The CheW-like domain-containing protein from Geobacteraceae poses a problem of mixed chemistry. Its site spreads nonpolar side chains across strands, loops and helix, among charged residues and exposed backbone groups. A binder has to cover the greasy surface without stranding polar groups away from water.

Target sequence: MEERLLLFTLHGKGYAFELQEVAEVMEPLESYPIPKAPPHFVGLINFHGALTALVDLRLYLGQGRQTRNQGKVLVLDTRLAGLALWVDGVQSVVPASTVLARSAGDGGLWDEVLETAQGAYRLLRVGTLLDSLEKGLAGSA

Starting minibinder, 65 residues: SEELIEASKRAYREALALMGELRRLQAMPGTPGVLARIDEVETRRWQIVAAQIFAKHYDRLRRQQ

Here is the predicted structure of the unmutated complex.
């Protein structure tokens, strides 16, 4: 099987991860608060005994806070990060061969925009997202 | 890789223990000493969380140098 993409949405806009960067898709769940963390760090969850921080990705992108008990949680590959992302919804998993064209992204969080028959999807990378989150910690005062 | 996974499990247990301490402190009268201790514990807990979010990313970056 060729490389696959997980397609998801935030505020009506399309985003993608390579499927191998995602460990699991879960329903929203309770988390433990993290005082002192920036607001987009919603809380801590236990993923198979490992510490995992839940980030409201919609809030992080300036698109408004997630609504309680809605959306999905994308737990990222534990070899890459102790991180999970709260998103609006997961659309599908598709082969990379379904991508019709690739164009340049915004030079920040996504390097590419993937054009498909269902619309445009901003390709995210876990490493780029982690760099962005870390820089935000330094600037959040 | 197994070392980082075990470190993450230890960090989770430490963060959970600190949460228990916070609950005990938050049930006490809000004296300046108690409030200062709450602040210390919250700061330490966030430091543990932040380190674990980025631990594997930092390891990858160091290896690239």
């Amino acid at each position: 099987m060729e490389e696959r993409l997980l397609l998801f949405t935030l505020h009506g806009k399309g985003y993608a991860f390579e499927l191998q960067e995602v460990a699991e898709v879960m329903e929203p769940l309770e988390s433990y608060p993290i005082p002192k963390a920036p607001p987009h760090f919603v809380g801590l969850i236990n993923f198979h005994g490992a510490l995992t921080a839940l980030v409201d990705l919609r809030l992080y992108l300036g698109q408004g806070r997630q609504t309680r008990n809605q959306g999905k949680v994308l737990v990222l590959d534990t070899r890459l990060a102790g991180l999970a992302l709260w998103v609006d919804g997961v659309q599908s998993v598709v082969p990379a061969s379904t991508v019709l064209a690739r164009s340049a992204g915004d030079g920040g969080l996504w390097d590419e925009v993937l054009e498909t028959a269902q619309g445009a999807y901003r390709l995210l990378r876990v490493g780029t997202l982690l760099d962005s989150l870390e820089k935000g910690l330094a600037g959040s005062a | 890789s197994e070392e980082l996974i075990e470190a993450s499990k230890r960090a989770y247990r430490e963060a959970l223990a600190l949460m228990g301490e916070l609950r005990r402190l938050q049930a006490m009268p809000g004296t300046p000493g108690v409030l200062a201790r709450i602040d210390e514990v919250e700061t330490r807990r966030w430091q543990i969380v932040a380190a674990q979010i980025f631990a594997k990313h930092y390891d990858r970056l160091r290896r690239q140098q």

All structures and binding effects described here are computational estimates, and only experiments could confirm them.

The binder meets the target with two helices. The first lies against target Tyr32 and the region from Asn46 to Leu51. The second runs from the target loop around Lys36 to the loop around Leu80 and the helix bearing Leu130. Each candidate is made from the running best, initially the starting design, and compared with it.

## Candidate 1

How does Met19→Tyr, in the binder's first helix, affect the design?

Prediction: The candidate is superior by the score and becomes the running best. Methionine touches only target Tyr32, whereas tyrosine also reaches Pro33. Elsewhere, binder Tyr12 gains contact with target Leu44. The flat ring probably suits a loop that presents aromatic and proline rings of its own.

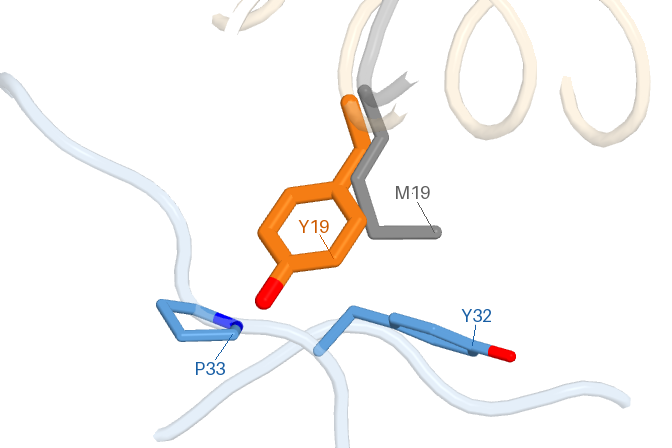
Met19→Tyr beside target Tyr32 and Pro33, with the old side chain gray, the new one orange and target residues blue. Here and below, any dashes link polar atoms that lie close in one sampled model; the text follows the consensus of the predictions, so the two can differ.

## Candidate 2

What follows from Trp46→Phe in the binder's second helix?

Prediction: This design is inferior by the score, so tryptophan stays. Its double ring spans target Ile34, Lys36, Ala37, Pro38, Phe41 and Leu137. Phenylalanine gives up Ile34, Pro38 and Phe41, and binder Tyr12 loses target Leu44. The smaller ring appears unable to fill this broad, largely nonpolar space.

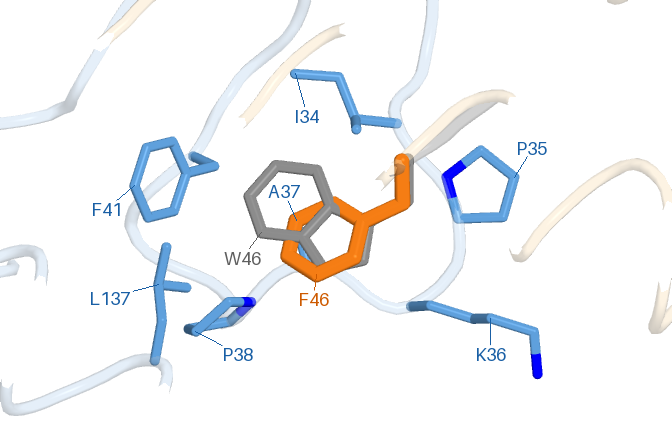
Trp46→Phe among target Ile34 to Pro38, Phe41 and Leu137.

## Candidate 3

How does the binder fare with Glu42→Leu in its second helix?

Prediction: It is far inferior by the score, and the mutation is dropped. Glutamate lies against target Pro35 and Lys36, while leucine keeps only Pro35. A branched hydrocarbon is plausibly a poor neighbor for the charged lysine. The distant first helix also suffers: binder Ser8 loses its hydrogen bond to the target's Leu51 backbone, and binder Lys9 and Tyr12 part from target Gly49 and Leu44, respectively.

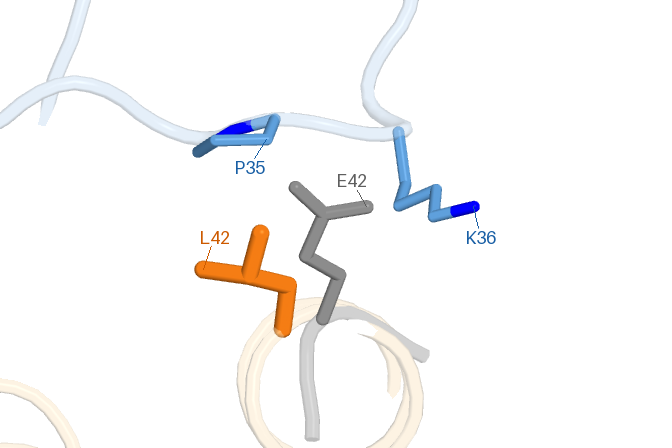
Glu42→Leu next to target Pro35 and Lys36.

## Candidate 4

What is the effect of Lys56→Pro, late in the binder's second helix?

Prediction: Far superior by the score, this candidate becomes the running best. Lysine touches target Thr78 and Arg79 and hydrogen-bonds to the Thr78 backbone. Proline gives up that bond and nestles against Arg79, Leu80 and Ala81, while binder Ser8 gains contact with target Ala50. Proline often disrupts helices, but here its compact ring may fit the target loop better than a long, flexible, charged chain.

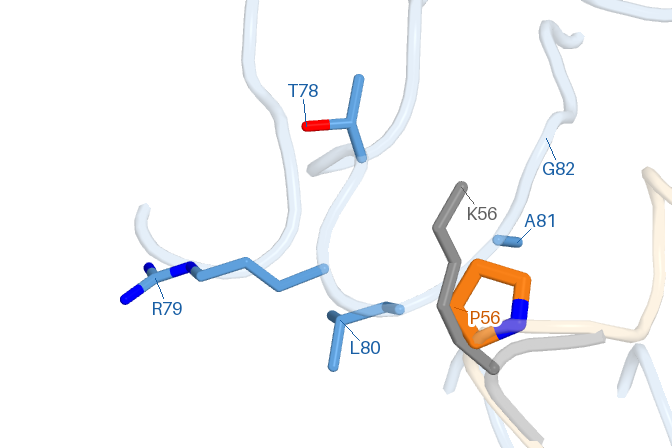
Lys56→Pro with the target loop from Thr78 to Gly82.

## Candidate 5

Where does Lys9→His, in the binder's first helix, leave the design?

Prediction: It is about level by the score, and lysine remains. Histidine keeps the contact with target Gly49 and adds Ala50. Touching one more small residue seems to count for little here.

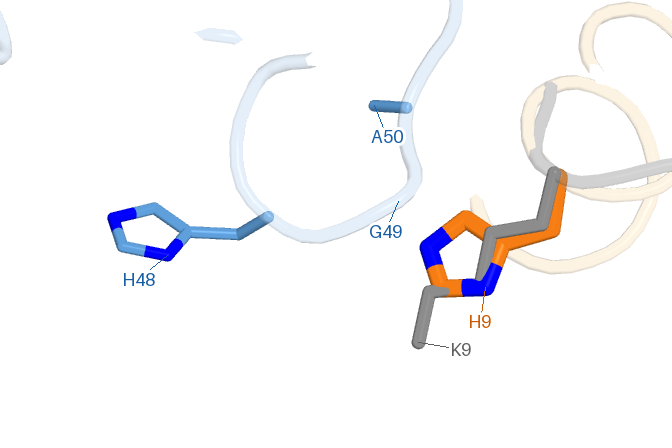
Lys9→His near target His48, Gly49 and Ala50.

## Candidate 6

What happens with Arg45→Met in the binder's second helix?

Prediction: The score is essentially unchanged, and the running best stands. Arginine's hydrogen bond to the backbone of target Pro33 gives way to methionine resting on Pro35. Binder Thr43 gains a hydrogen bond to target Lys36, but binder Val49 and Gln52 lose target Leu44 and Leu51, respectively. The gains and losses may simply cancel.

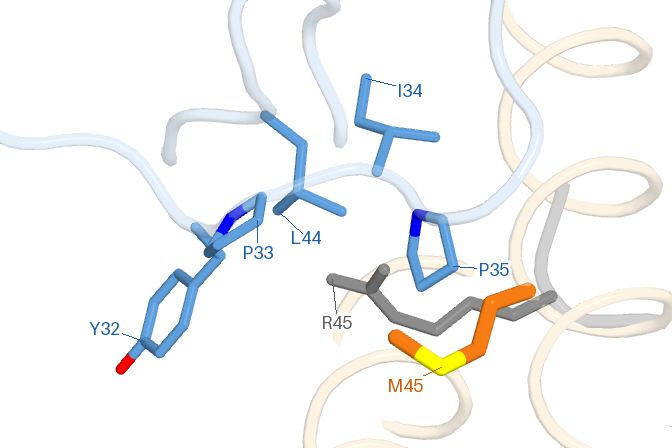
Arg45→Met alongside target Tyr32 to Pro35 and Leu44.

## Candidate 7

How does Leu16→Met, in the binder's first helix, compare?

Prediction: Methionine is superior by the score and is carried forward. Both side chains lie against target Tyr32, so the contacts alone do not explain the gain. One possibility is that the unbranched chain, with its polarizable sulfur, settles more comfortably on the aromatic ring.

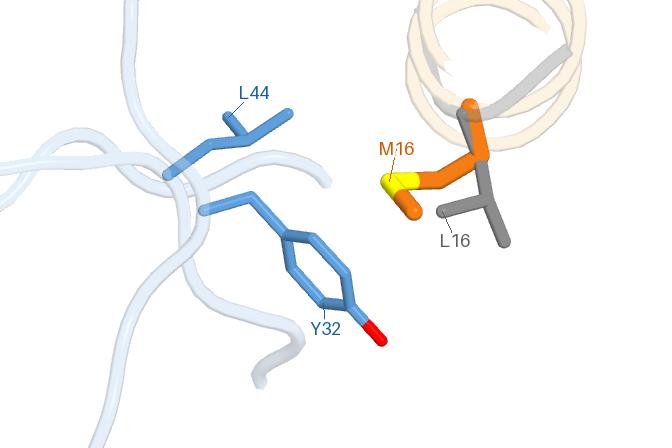
Leu16→Met with target Tyr32 and Leu44.

## Candidate 8

What does Ile53→Thr do in the binder's second helix?

Prediction: The two designs are comparable by the score, so isoleucine stays. Threonine trades contacts with target Phe41 and Ala53 for one with Leu83, and keeps the main-chain hydrogen bond to target Gly82. Binder Ser8 gains a main-chain bond with target Leu51, while binder Val49 and Gln52 lose target Leu44 and Leu51. Threonine branches as isoleucine does, which may make it an adequate substitute.

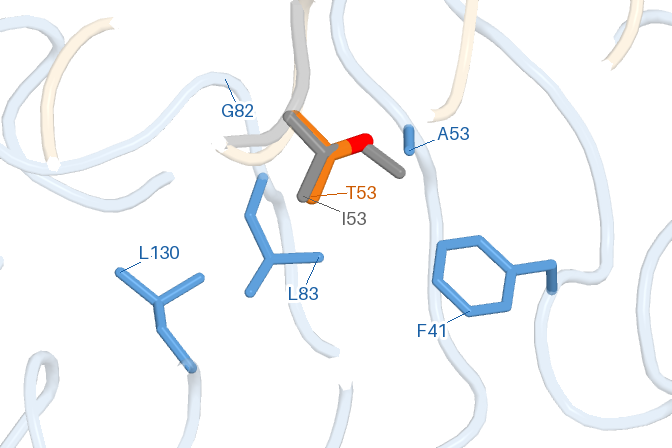
Ile53→Thr among target Phe41, Ala53, Gly82, Leu83 and Leu130.

## Candidate 9

What does Ile53→Lys do at the same binder position?

Prediction: The result is far inferior by the score and is set aside. Lysine touches target Ala53 but loses Phe41 and the Gly82 hydrogen bond. Binder Tyr12, Gln52 and Pro56 also lose target Leu44, Leu51 and Arg79, respectively. A new main-chain bond from binder Ser8 to target Leu51 and contact between binder Phe54 and target Phe41 do not compensate. A long, charged chain probably fits poorly in these nonpolar surroundings.

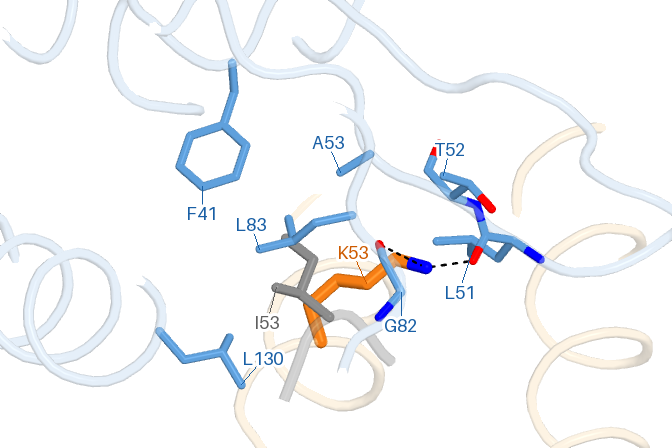
Ile53→Lys with target residues including Phe41, Ala53, Gly82 and Leu83.

## Candidate 10

How does the design respond to Thr43→Glu in the binder's second helix?

Prediction: The score hardly moves, and threonine is retained. Either residue only grazes target Lys36. An opposite charge near a lysine does not guarantee a salt bridge, and none appears in the model.

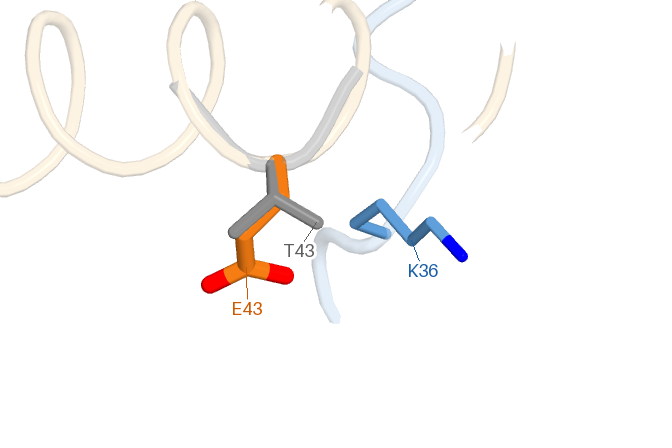
Thr43→Glu near target Lys36.

## Candidate 11

What comes of Ala15→Tyr in the binder's first helix?

Prediction: By the score, tyrosine is far inferior, so alanine stays. Alanine just brushes target Leu44 and Leu51. Tyrosine presses on Leu44 and hydrogen-bonds to the backbone of target Pro33, but binder Tyr19 loses its own contact with that proline. The large ring may crowd a tight space and displace a useful neighbor.

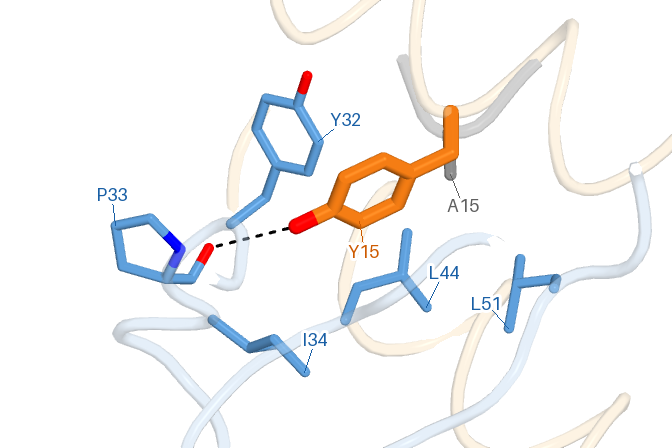
Ala15→Tyr beside target Tyr32, Pro33, Ile34, Leu44 and Leu51.

## Candidate 12

Where does His57→Met, in the binder's second helix, rank?

Prediction: It is roughly equal by the score and is not adopted. Histidine touches Gly127 and Leu130 on the target helix and hydrogen-bonds to Asp131. Methionine keeps only Leu130, which suggests that the hydrogen bond brings little net benefit, perhaps because water competes for it.

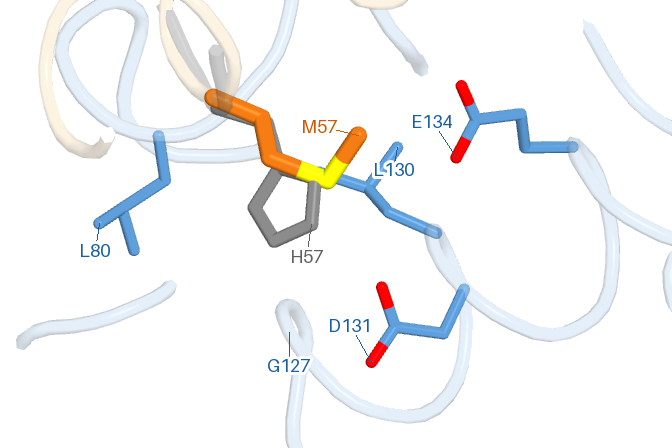
His57→Met with target Leu80, Gly127, Leu130, Asp131 and Glu134.

## Candidate 13

What is the outcome of Tyr12→Phe in the binder's first helix?

Prediction: The score scarcely separates them, and tyrosine remains. Both rings lie against target Leu44, Asn46 and Leu51. The ring, rather than its hydroxyl group, appears to do the work on this strand surface.

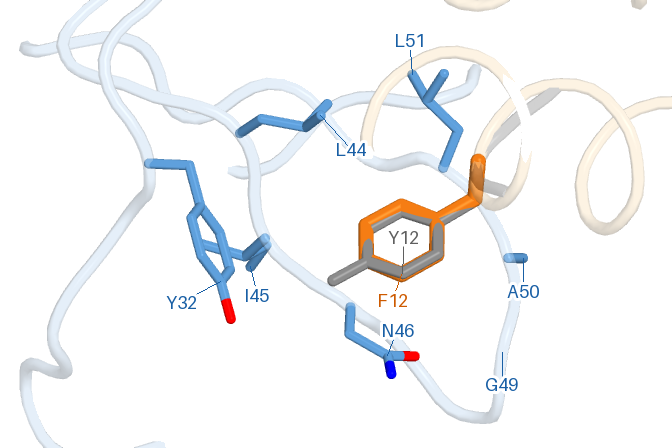
Tyr12→Phe with target residues including Leu44, Asn46 and Leu51.

## Candidate 14

How does Glu42→Gln, in the binder's second helix, turn out?

Prediction: It is on a par by the score, leaving glutamate in place. Glutamine preserves the contacts with target Pro35 and Lys36. Taken with the leucine result, this suggests that length and polarity matter more here than negative charge.

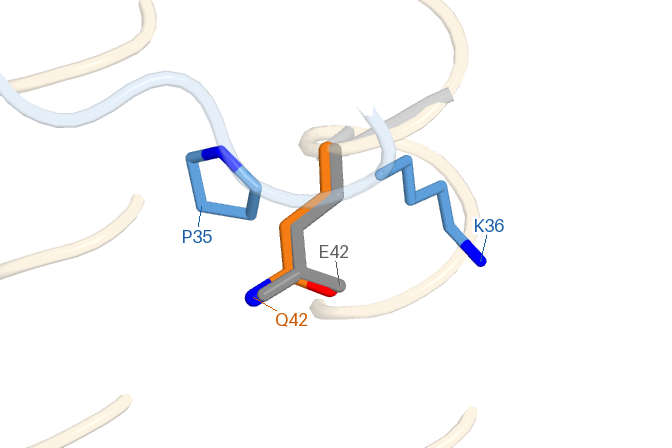
Glu42→Gln next to target Pro35 and Lys36.

## Candidate 15

What results from Arg45→Trp in the binder's second helix?

Prediction: Tryptophan is inferior by the score and is discarded. It touches target Tyr32, Pro35 and Leu44 but forfeits the hydrogen bond to the Pro33 backbone. Binder Tyr19 also loses target Pro33, and binder Val49 loses target Ile34. Since methionine sheds the same bond without penalty, bulk that disturbs neighboring residues is the likelier cause.

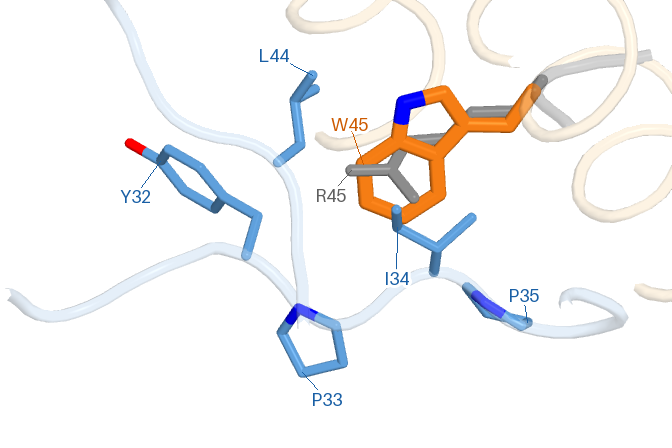
Arg45→Trp alongside target Tyr32 to Pro35 and Leu44.

## Candidate 16

How does the binder fare with Tyr12→Asn in its first helix?

Prediction: This candidate is inferior by the score, so tyrosine is kept. Asparagine hydrogen-bonds to the backbone of target Gly49 and touches Gly49, Ala50 and Leu51, but no longer reaches Leu44 or Asn46. Binder Gln52 also loses target Leu51. The new polar bond apparently cannot replace the coverage that either aromatic ring provides.

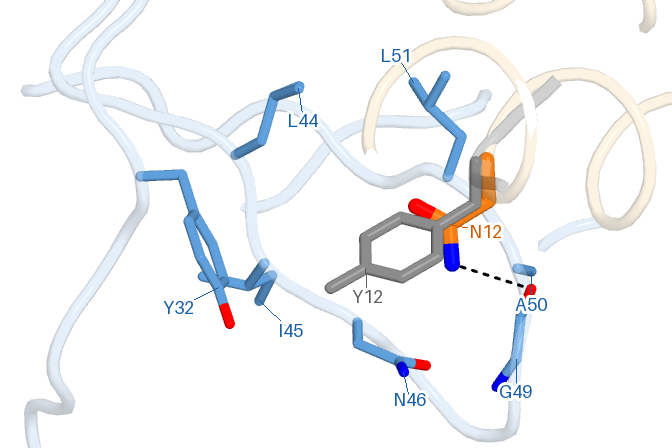
Tyr12→Asn with target residues including Leu44, Asn46, Gly49 and Leu51.

## What the target wants

The best design overall is candidate 7, carrying Met19→Tyr + Lys56→Pro + Leu16→Met. It is far superior to the start by the score, and its interface is predicted with confidence.

Final sequence: SEELIEASKRAYREAMALYGELRRLQAMPGTPGVLARIDEVETRRWQIVAAQIFAPHYDRLRRQQ

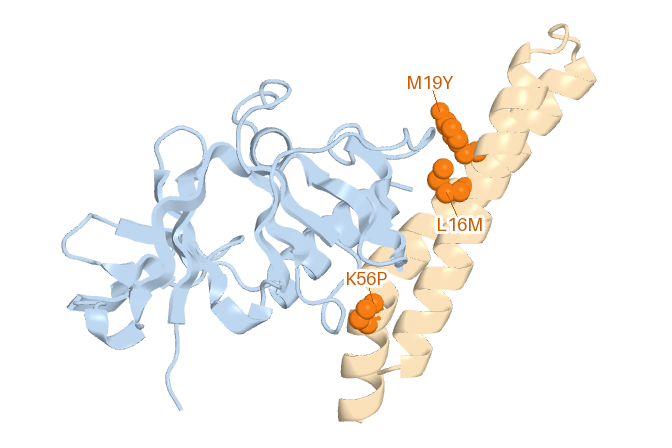
The final complex, with the target pale blue, the binder pale orange and side chains that differ from the start as orange spheres.

The predictions favor nonpolar side chains sized to each patch. On the binder's first helix, that means tyrosine or phenylalanine at 12 over target Leu44 and Leu51, methionine at 16 against target Tyr32, and tyrosine at 19 across target Tyr32 and Pro33.

On the second helix, they favor tryptophan at 46 between the target's Lys36 loop and Leu137, an uncharged, branched residue at 53, and proline at 56 against target Arg79 to Ala81. Binder position 42 calls for a polar chain, glutamate or glutamine, that reaches target Lys36. Binder Phe54 covers the target helix and binder Asp39 forms a salt bridge with target Lys36, though no candidate varies either. Binder positions 9, 43 and 57 tolerate the replacements tried, and 45 accepts methionine.

The binder changes that the predictions disfavor are shrinking the ring system at 46, swapping the ring at 12 for a small polar group, placing leucine at 42 or lysine at 53, and adding bulky aromatics at 15 or 45, where new contacts come at the expense of those that neighboring residues already make.